# Side-chain swaps in a minibinder for deoxyribose-phosphate aldolase

The target was deoxyribose-phosphate aldolase from Desulfuromonadales.

Target sequence: MTSPAPFIDHTLLQAVATTADIHRLCEEAVEYGFAAVCIPPVYVTQAADLLYGSGVAVATVVGFPLGYQPPAQKAAEAAAAVSAGAGEIDMVIHLGAVREGRFDAVTEEIRQVVRAARGAVVKVIIECCYLGDDQKRTLVDCVVAGGAAYVKTSTGFGSGGATLDDVRLLVTAAAGRIQVKAAGGIRDWSACQPLLAAGATRIGTSAGIAIVAGWQASLGGCQ

Starting binder: DAETRRLVRQAANLIKLVRASPPNSEHWLRFLAYLRTLAERLESRPGPETREIIAAYRELEALAR

Backbone model:
Amino acid sequence: MTSPAPFIDHTLLQAVATTADIHRLCEEAVEYGFAAVCIPPVYVTQAADLLYGSGVAVATVVGFPLGYQPPAQKAAEAAAAVSAGAGEIDMVIHLGAVREGRFDAVTEEIRQVVRAARGAVVKVIIECCYLGDDQKRTLVDCVVAGGAAYVKTSTGFGSGGATLDDVRLLVTAAAGRIQVKAAGGIRDWSACQPLLAAGATRIGTSAGIAIVAGWQASLGGCQ
Amino acid sequence: DAETRRLVRQAANLIKLVRASPPNSEHWLRFLAYLRTLAERLESRPGPETREIIAAYRELEALAR
């Protein structure tokens, strides 16, 4: 039975997050063997220093959470984050452009962020809760064409989070070309397990420890 | 180059996921398929990290049934 820990981006994006909170988050990520921490841009240097050599990646956010920054500003955010030590970037698309059917503009903003991120992995948040299924499928193609590595379901700040139906749709549409990250409202093992089974390869959550504990309990890890 | 670094980082993460999964399980096979795609893209890119990724992929692929 596969531990969820290597799939987890251990997340703290609350506006009131402090340097002490980030320190604890990084310690937990190393202890549990999480894939990454996902943290406010202002704390990237701190996390990079704390996690150096640990195998835990530093992820941060760009254009987050509303996605309506100009593409040049999102690119500048990505460049700054990478310079500060981020290895992974979670960017939000311009949802207004999607509503207007301007998918070429979305592809181009993704391309600009990917270029600015240089060697960092880029995950593209499409905010599924505001989209129809055909828009989700088209956006997977935009993410591929933009050169990013992941499509990500949700910011966690929208009207809805990850759903099993959305993960299945995105995995099918991706067809192995890109990976899928599920995020938003994933608080325990029972919520997490179906998303992994459906093919998500990253889980964005603030509840990573509870998820691991629930997994251990389900498999006899308590024994 | 930047693209090679991105691919190497993605591949390294997938290697970790494959090694954490039971061989030939559904998750293992899915992760190995993703890793194959990255390894194929890395075959034309020189470097010691690229060679390590390709070697790790071949070792893991040998466990497939």

Every structure and binding outcome described here came from computation rather than experiment.

## Round 1

R9V in helix 1 and F31V in helix 2 were made in the starting binder, which had no reliable placement on the target. The swaps pushed predicted binding downward. The variant also lacked a reliable placement, so no contacts explained the decline, and the starting binder remained the parent sequence.

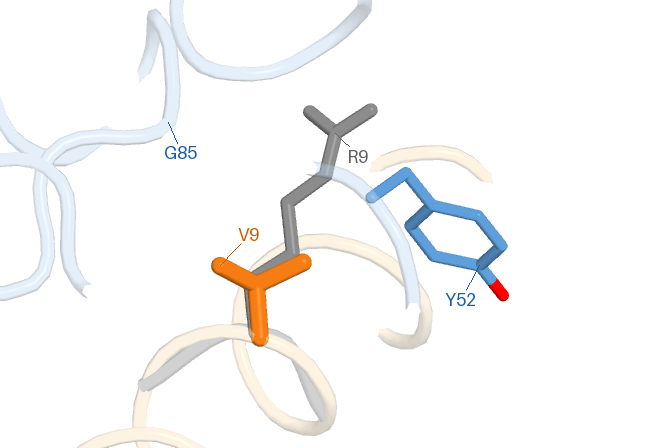
R9V is superimposed near target Tyr52 and Gly85, with the old side chain gray, the new one orange and target residues blue. Here and below, any dashes link polar atoms that lie close in one sampled model; some don't hold up in repeat predictions, and the text doesn't count them.

## Round 2

A2V, R9L and N13Y made helix 1 more hydrophobic, at positions with no established contacts. Predicted affinity was compromised. No dependable binding mode emerged to suggest why, and the swaps were dropped.

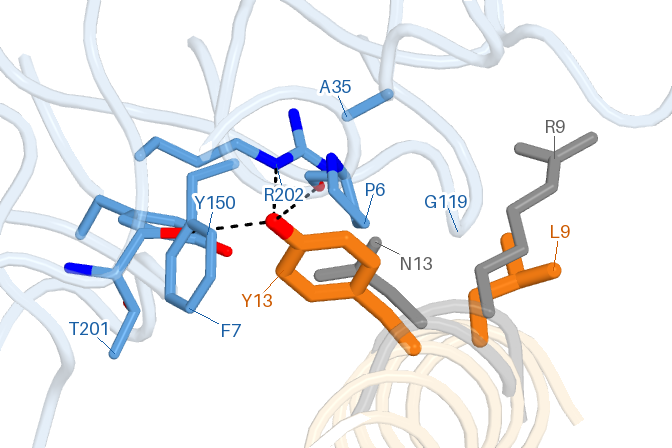
N13Y and R9L are shown with target Pro6, Gly119 and Arg202.

## Round 3

Q10M and N13H replaced two amide side chains in helix 1, neither with a known partner. They rendered the binder far more potent in the prediction.

The complex was now well defined. Met10 lay against target Val121 and Ala149, while His13 rested on target Arg202 and hydrogen-bonded to both that residue and the backbone of target Pro6. Flexible methionine plausibly suited the nonpolar patch, and histidine offered a compact ring able to donate and accept hydrogen bonds. Both swaps entered the parent sequence, their separate contributions unknown.

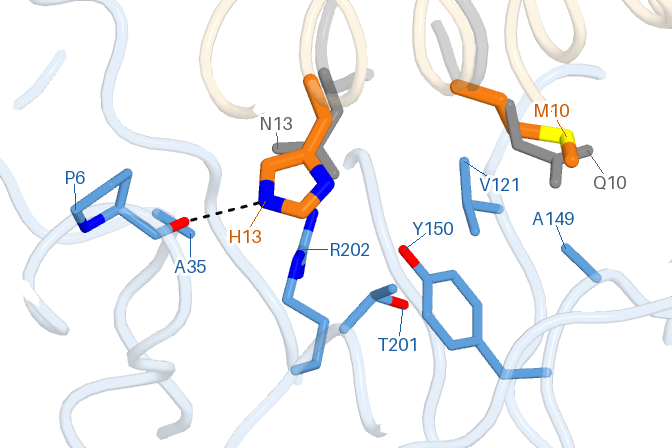
N13H and Q10M are shown with target Pro6, Val121, Ala149 and Arg202.

## Round 4

A2P and L14M altered helix 1, where Ala2 lay against target Arg118 and Leu14 grazed target Gln179. The variant was expected to bind about as avidly as the parent sequence. Both new residues kept those contacts. Elsewhere, a new hydrogen bond from binder Arg5 to the target Arg118 backbone may have offset losses at target Val121, Leu196 and Gly199. Neither swap was kept.

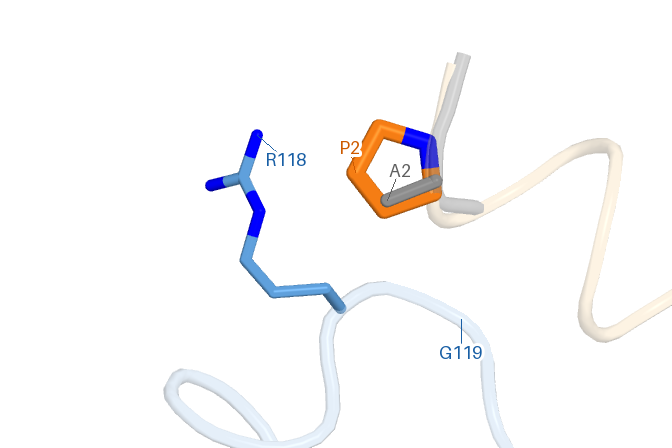
A2P is shown beside target Arg118 and Gly119.

## Round 5

R6L was paired with the loop swap S21Y. Arg6 had nestled against target Gly119 and Val121, sharing a backbone-to-backbone hydrogen bond with the glycine, while Ser21 had brushed target Thr2. Modelled binding deteriorated sharply. The binder could no longer be placed reliably, perhaps because leucine lacked arginine's reach or tyrosine crowded the loop.

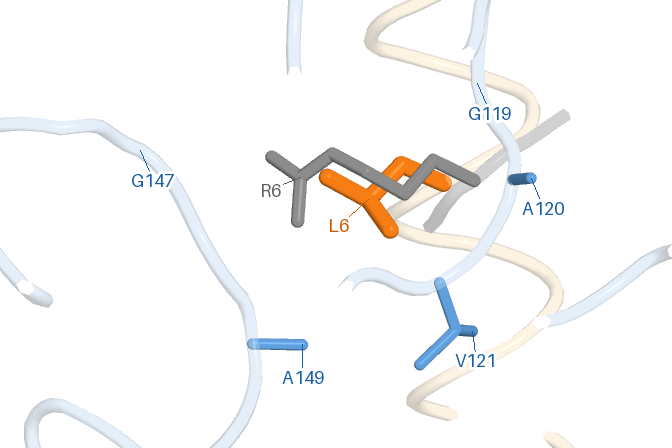
R6L is shown with target Gly119, Ala120 and Val121.

## Round 6

R9E and R30F replaced two arginines. Arg9 had hydrogen-bonded to the target Gly119 backbone and leaned on target Val121, and Arg30, in helix 2, had met target Gly199. Predicted affinity came out far behind that of the parent sequence, with no convincing complex. Glutamate cannot donate a hydrogen bond to a backbone carbonyl as arginine can, which was one possible cause.

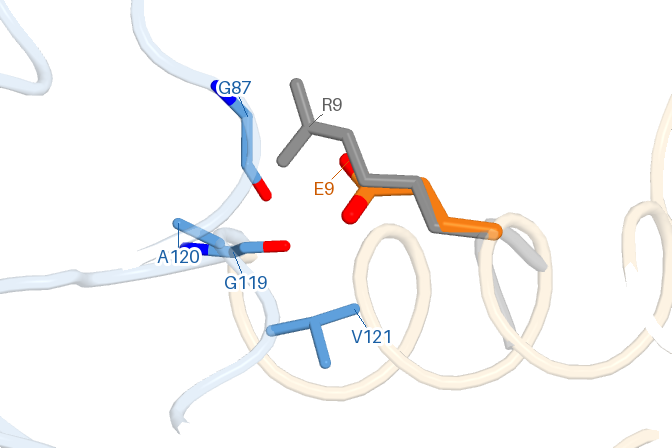
R9E is overlaid on the parent complex beside target Gly119 and Val121.

## Round 7

R9Y and L14A changed the arginine that reached target Gly119 and Val121 and the leucine that skimmed target Gln179. Together they drove computed binding steeply downward. The binder's position became uncertain. Rigid tyrosine may have failed to reproduce arginine's geometry, while alanine may have loosened the binder's own packing.

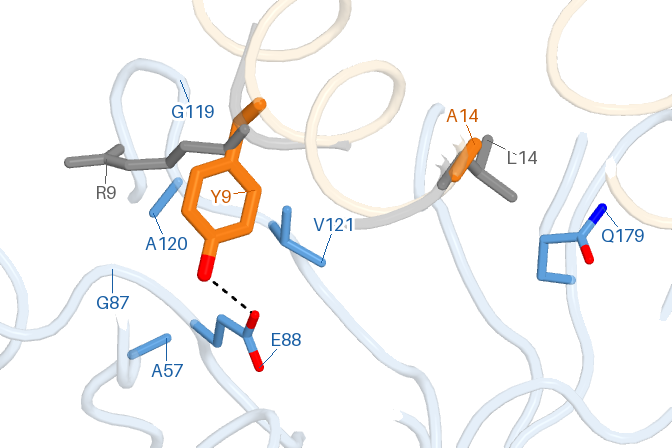
R9Y and L14A are shown with target Gly119, Val121 and Gln179.

## Round 8

H13M and H27M exchanged two histidines for methionine. His13 had bridged target Pro6 and Arg202, and His27, in helix 2, had touched target Leu196 and hydrogen-bonded to its backbone. Expected affinity was severely compromised, and no reliable complex remained. Methionine's inability to replace histidine's hydrogen bonds offered an explanation, although this round could not distinguish the two sites.

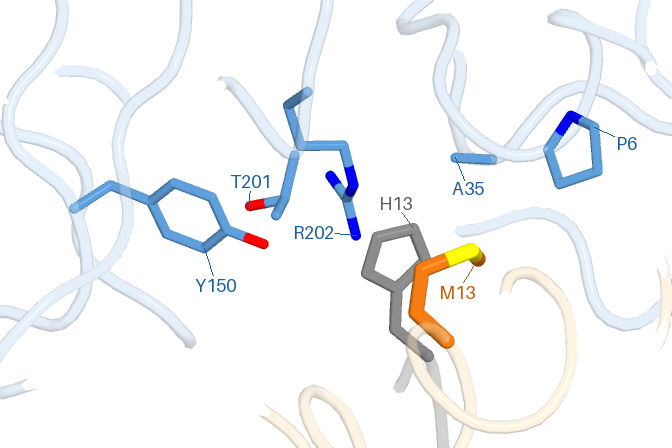
H13M is shown with target Pro6, Tyr150 and Arg202.

## Round 9

H13N restored the original residue opposite target Pro6 and Arg202, and F31Y added a hydroxyl to the ring lying on target Phe7 and Thr201. The pair left the binder far less potent in the model, without a settled placement. Asparagine may have been too short to bridge histidine's partners, and the hydroxyl may have been costly to bury.

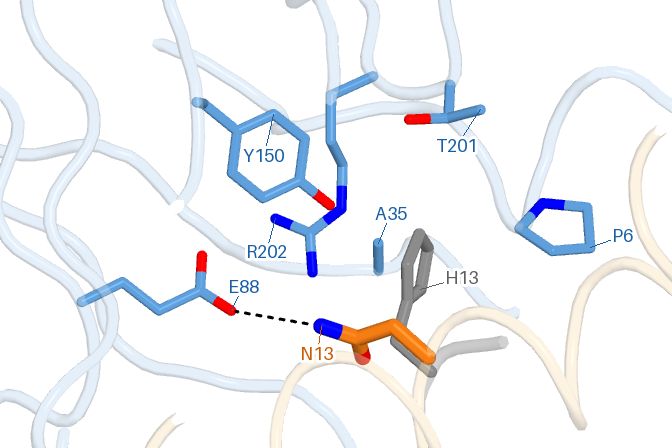
H13N is shown with target Pro6, Thr201 and Arg202.

## Round 10

R5K and R9A altered helix 1, where Arg5 only grazed target Gly119 but Arg9 hydrogen-bonded to its backbone. The variant was predicted to bind far less avidly than the parent sequence.

Lys5 settled against target Gly119, but Ala9 made no hydrogen bond and scarcely reached target Val121. Binder Met10 also lost its packing on that valine, and binder Arg6 traded its hydrogen bond with target Gly119 for one to the target Val114 backbone. This suggested that Arg9 helped seat its neighbours, though R5K could have contributed.

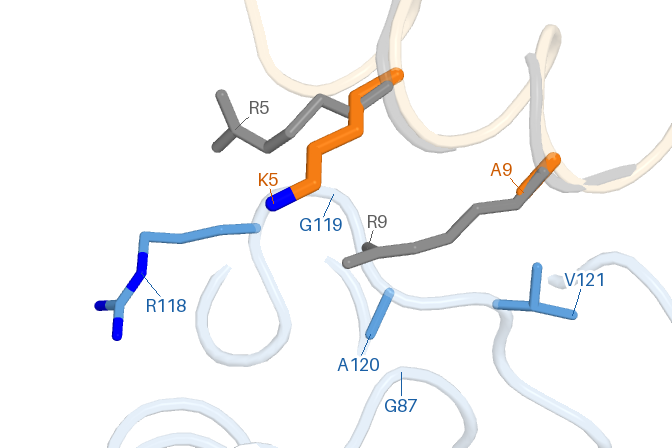
R9A and R5K are shown with target Arg118, Gly119 and Val121.

## Round 11

R9S shortened the side chain facing target Gly119, and L17Y enlarged a helix 1 residue tucked among target Pro6, Phe7 and Thr201. Computed binding worsened greatly, leaving no trustworthy arrangement. Serine probably could not span arginine's distance, and tyrosine may have overfilled the leucine site.

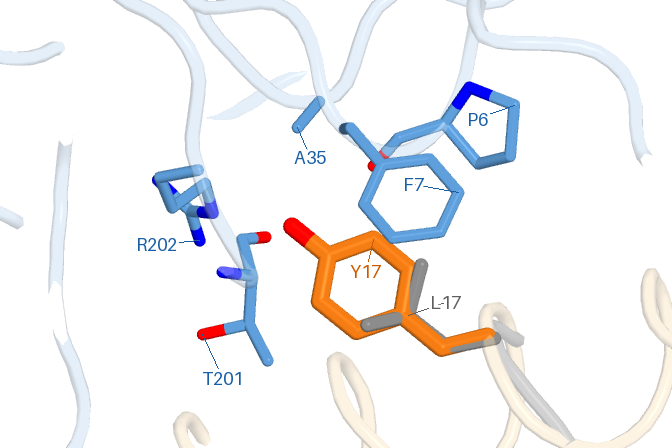
L17Y is overlaid on the parent complex near target Pro6, Phe7 and Thr201.

## Round 12

R9D and L14T put short polar residues where Arg9 had engaged target Gly119 and Val121 and Leu14 had brushed target Gln179. Modelled affinity fell far behind that of the parent sequence. The binder docked differently, with Asp9 just reaching target His23 and Glu27 and Thr14 lacking a consistent partner. Losing the arginine's backbone hydrogen bond may have helped dislodge it.

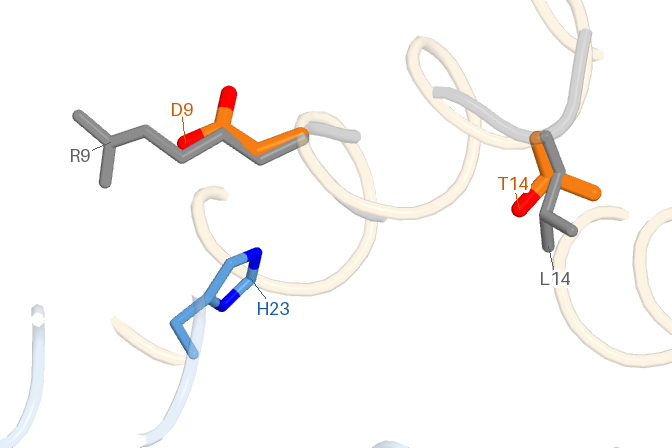
R9D and L14T are shown in superposition with target His23.

## Round 13

L17F, S21Q and Y34I were made together. Leu17 had contacted target Pro6, Phe7 and Thr201, Ser21 had skimmed target Thr2, and Tyr34, in helix 2, had covered target Gly176 and Gln179. The swaps sent predicted binding sharply downward, and the complex became ill defined. Crowding at binder position 17 or loss of the broad ring at 34 could have been responsible.

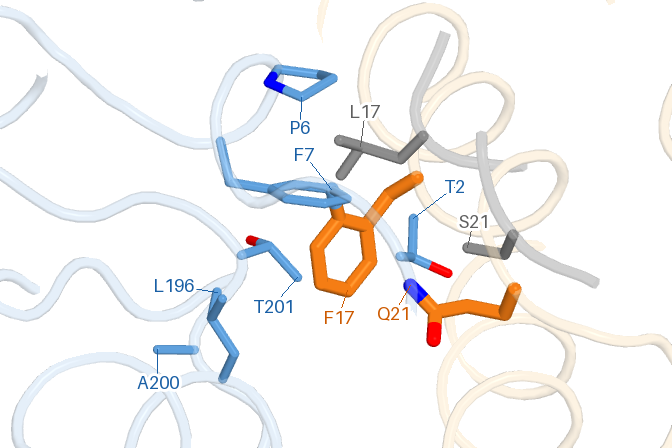
L17F and S21Q are shown with target Thr2, Pro6, Phe7 and Thr201.

## Round 14

L17V shortened the same leucine, while S21V and P22E changed loop residues that lightly touched target Thr2. Predicted affinity was essentially unaltered, and the swaps were not kept.

Val17 retained only target Phe7, which Val21 also brushed, and Glu22 found no lasting partner. Binder His27 moved its hydrogen bond to the target Ala197 backbone, while binder Arg30 and Phe31 lost contact with target Gly199 and Phe7, respectively. Position 17 apparently tolerated a smaller aliphatic residue.

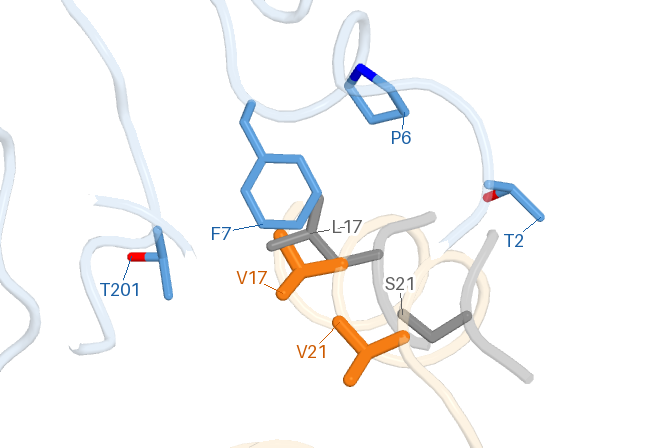
L17V and S21V are shown with target Thr2, Pro6, Phe7 and Thr201.

## Round 15

A2P was combined with E49A in helix 3. Ala2 had touched target Arg118, whereas Glu49 had no persistent target contact. Computed binding remained comparable. Pro2 preserved the contact, and Ala49 stayed uninvolved, consistent with the even result, although binder Met10 and Arg30 slipped from target Val121 and Gly199. The parent sequence stood.

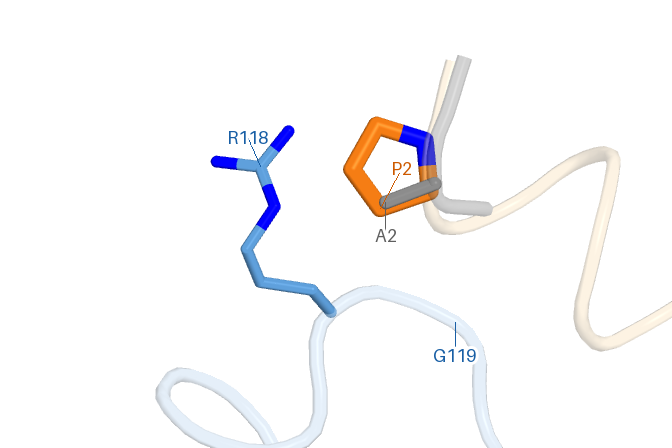
A2P is shown with target Arg118 and Gly119.

## Round 16

H13Y enlarged the ring between target Pro6 and Arg202, and F31Q replaced the ring against target Phe7 and Thr201 with an amide. Expected affinity trailed the parent sequence by a wide margin, with no dependable docking. Tyrosine probably could not match histidine's hydrogen-bond geometry, and glutamine offered less nonpolar surface.

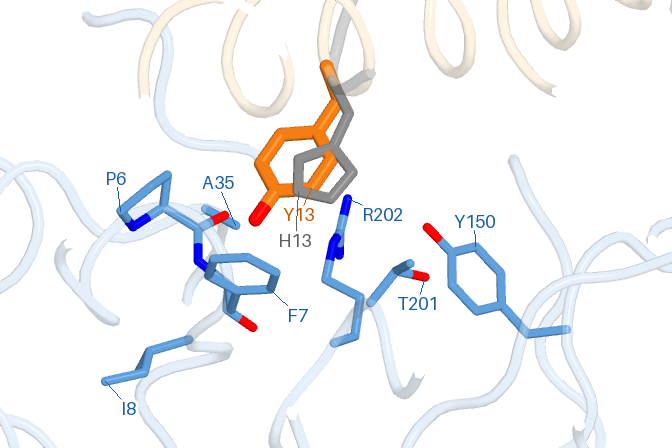
H13Y is overlaid on the parent complex near target Pro6, Tyr150 and Arg202.

## Round 17

A2P, S21V and H27M changed residues that had, respectively, touched target Arg118, grazed target Thr2 and hydrogen-bonded to the target Leu196 backbone. The combination rendered the binder more potent in the prediction and became the parent sequence.

Pro2 stayed on target Arg118, Val21 brushed target Met1 and Phe7, and Met27 lay against target Phe7 and Leu196. Binder Ala20 gained hydrogen bonds from its backbone to target Thr2. Added hydrophobic packing and a better-seated helix end plausibly outweighed the lost histidine bond, though no swap was isolated. The result also pointed to H13M as the likelier liability in round 8.

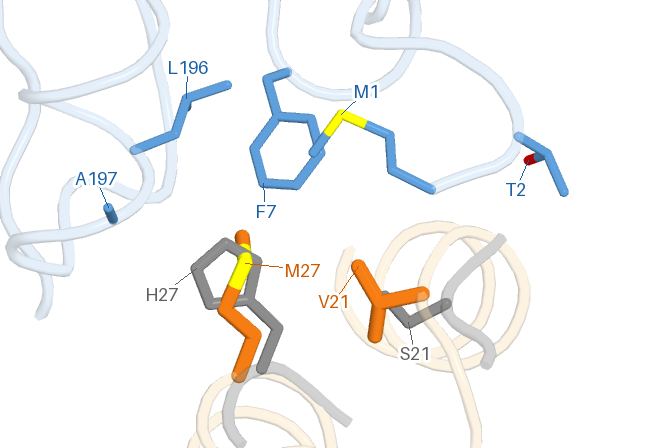
H27M and S21V are shown with target Met1, Thr2, Phe7 and Leu196.

## Round 18

R6H replaced the arginine lying along target Gly119, Ala120 and Val121, and H13Y replaced the histidine bonded to target Pro6 and Arg202. The variant was expected to bind much less avidly than the new parent sequence. No reliable placement survived, possibly because helix 1 was disturbed at two anchoring points.

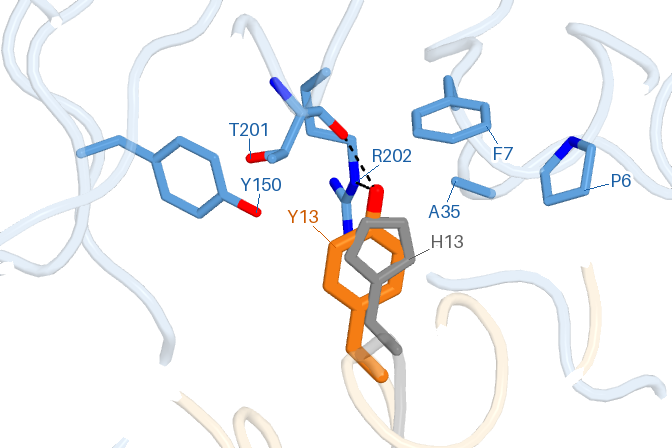
H13Y is shown with target Pro6, Phe7 and Arg202.

## What the predictions favored

The best design came from round 17 and carried A2P, Q10M, N13H, S21V and H27M. Its interface was modelled with confidence, and its predicted binding was far better than that of the starting binder.

Final binder: DPETRRLVRMAAHLIKLVRAVPPNSEMWLRFLAYLRTLAERLESRPGPETREIIAAYRELEALAR

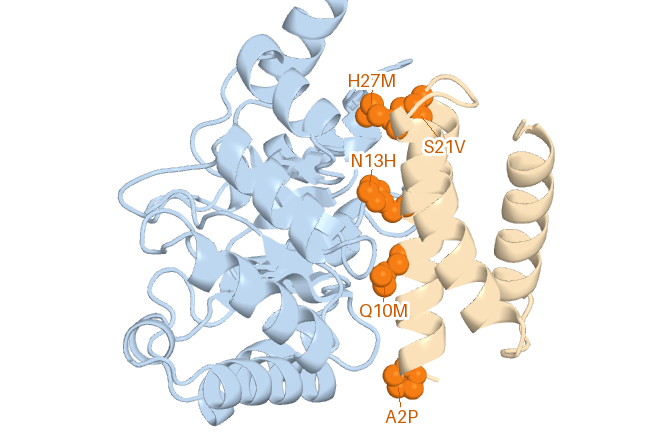
The final complex is shown with the target pale blue, the binder pale orange and side chains differing from the start as orange spheres.

On binder helix 1, the predictions favored long arginines at 6 and 9 along target Gly119 to Val121, methionine at 10 against target Val121 and Ala149, and histidine at 13 between target Pro6 and Arg202. Binder Lys16 and Ala20 added hydrogen bonds to the target backbone at Gly55 and Thr2.

Around target Phe7, they favored nonpolar binder residues: leucine or valine at 17, methionine at 27 and phenylalanine at 31. Binder Arg30 and Tyr34 extended the interface to target Gly199, Gly176 and Gln179.

The predictions disfavored every variant that replaced binder Arg6, Arg9, His13, Phe31 or Tyr34, or put an aromatic ring at 17. Because those swaps always came with others, each warning remained an inference, best supported for Arg9 and His13.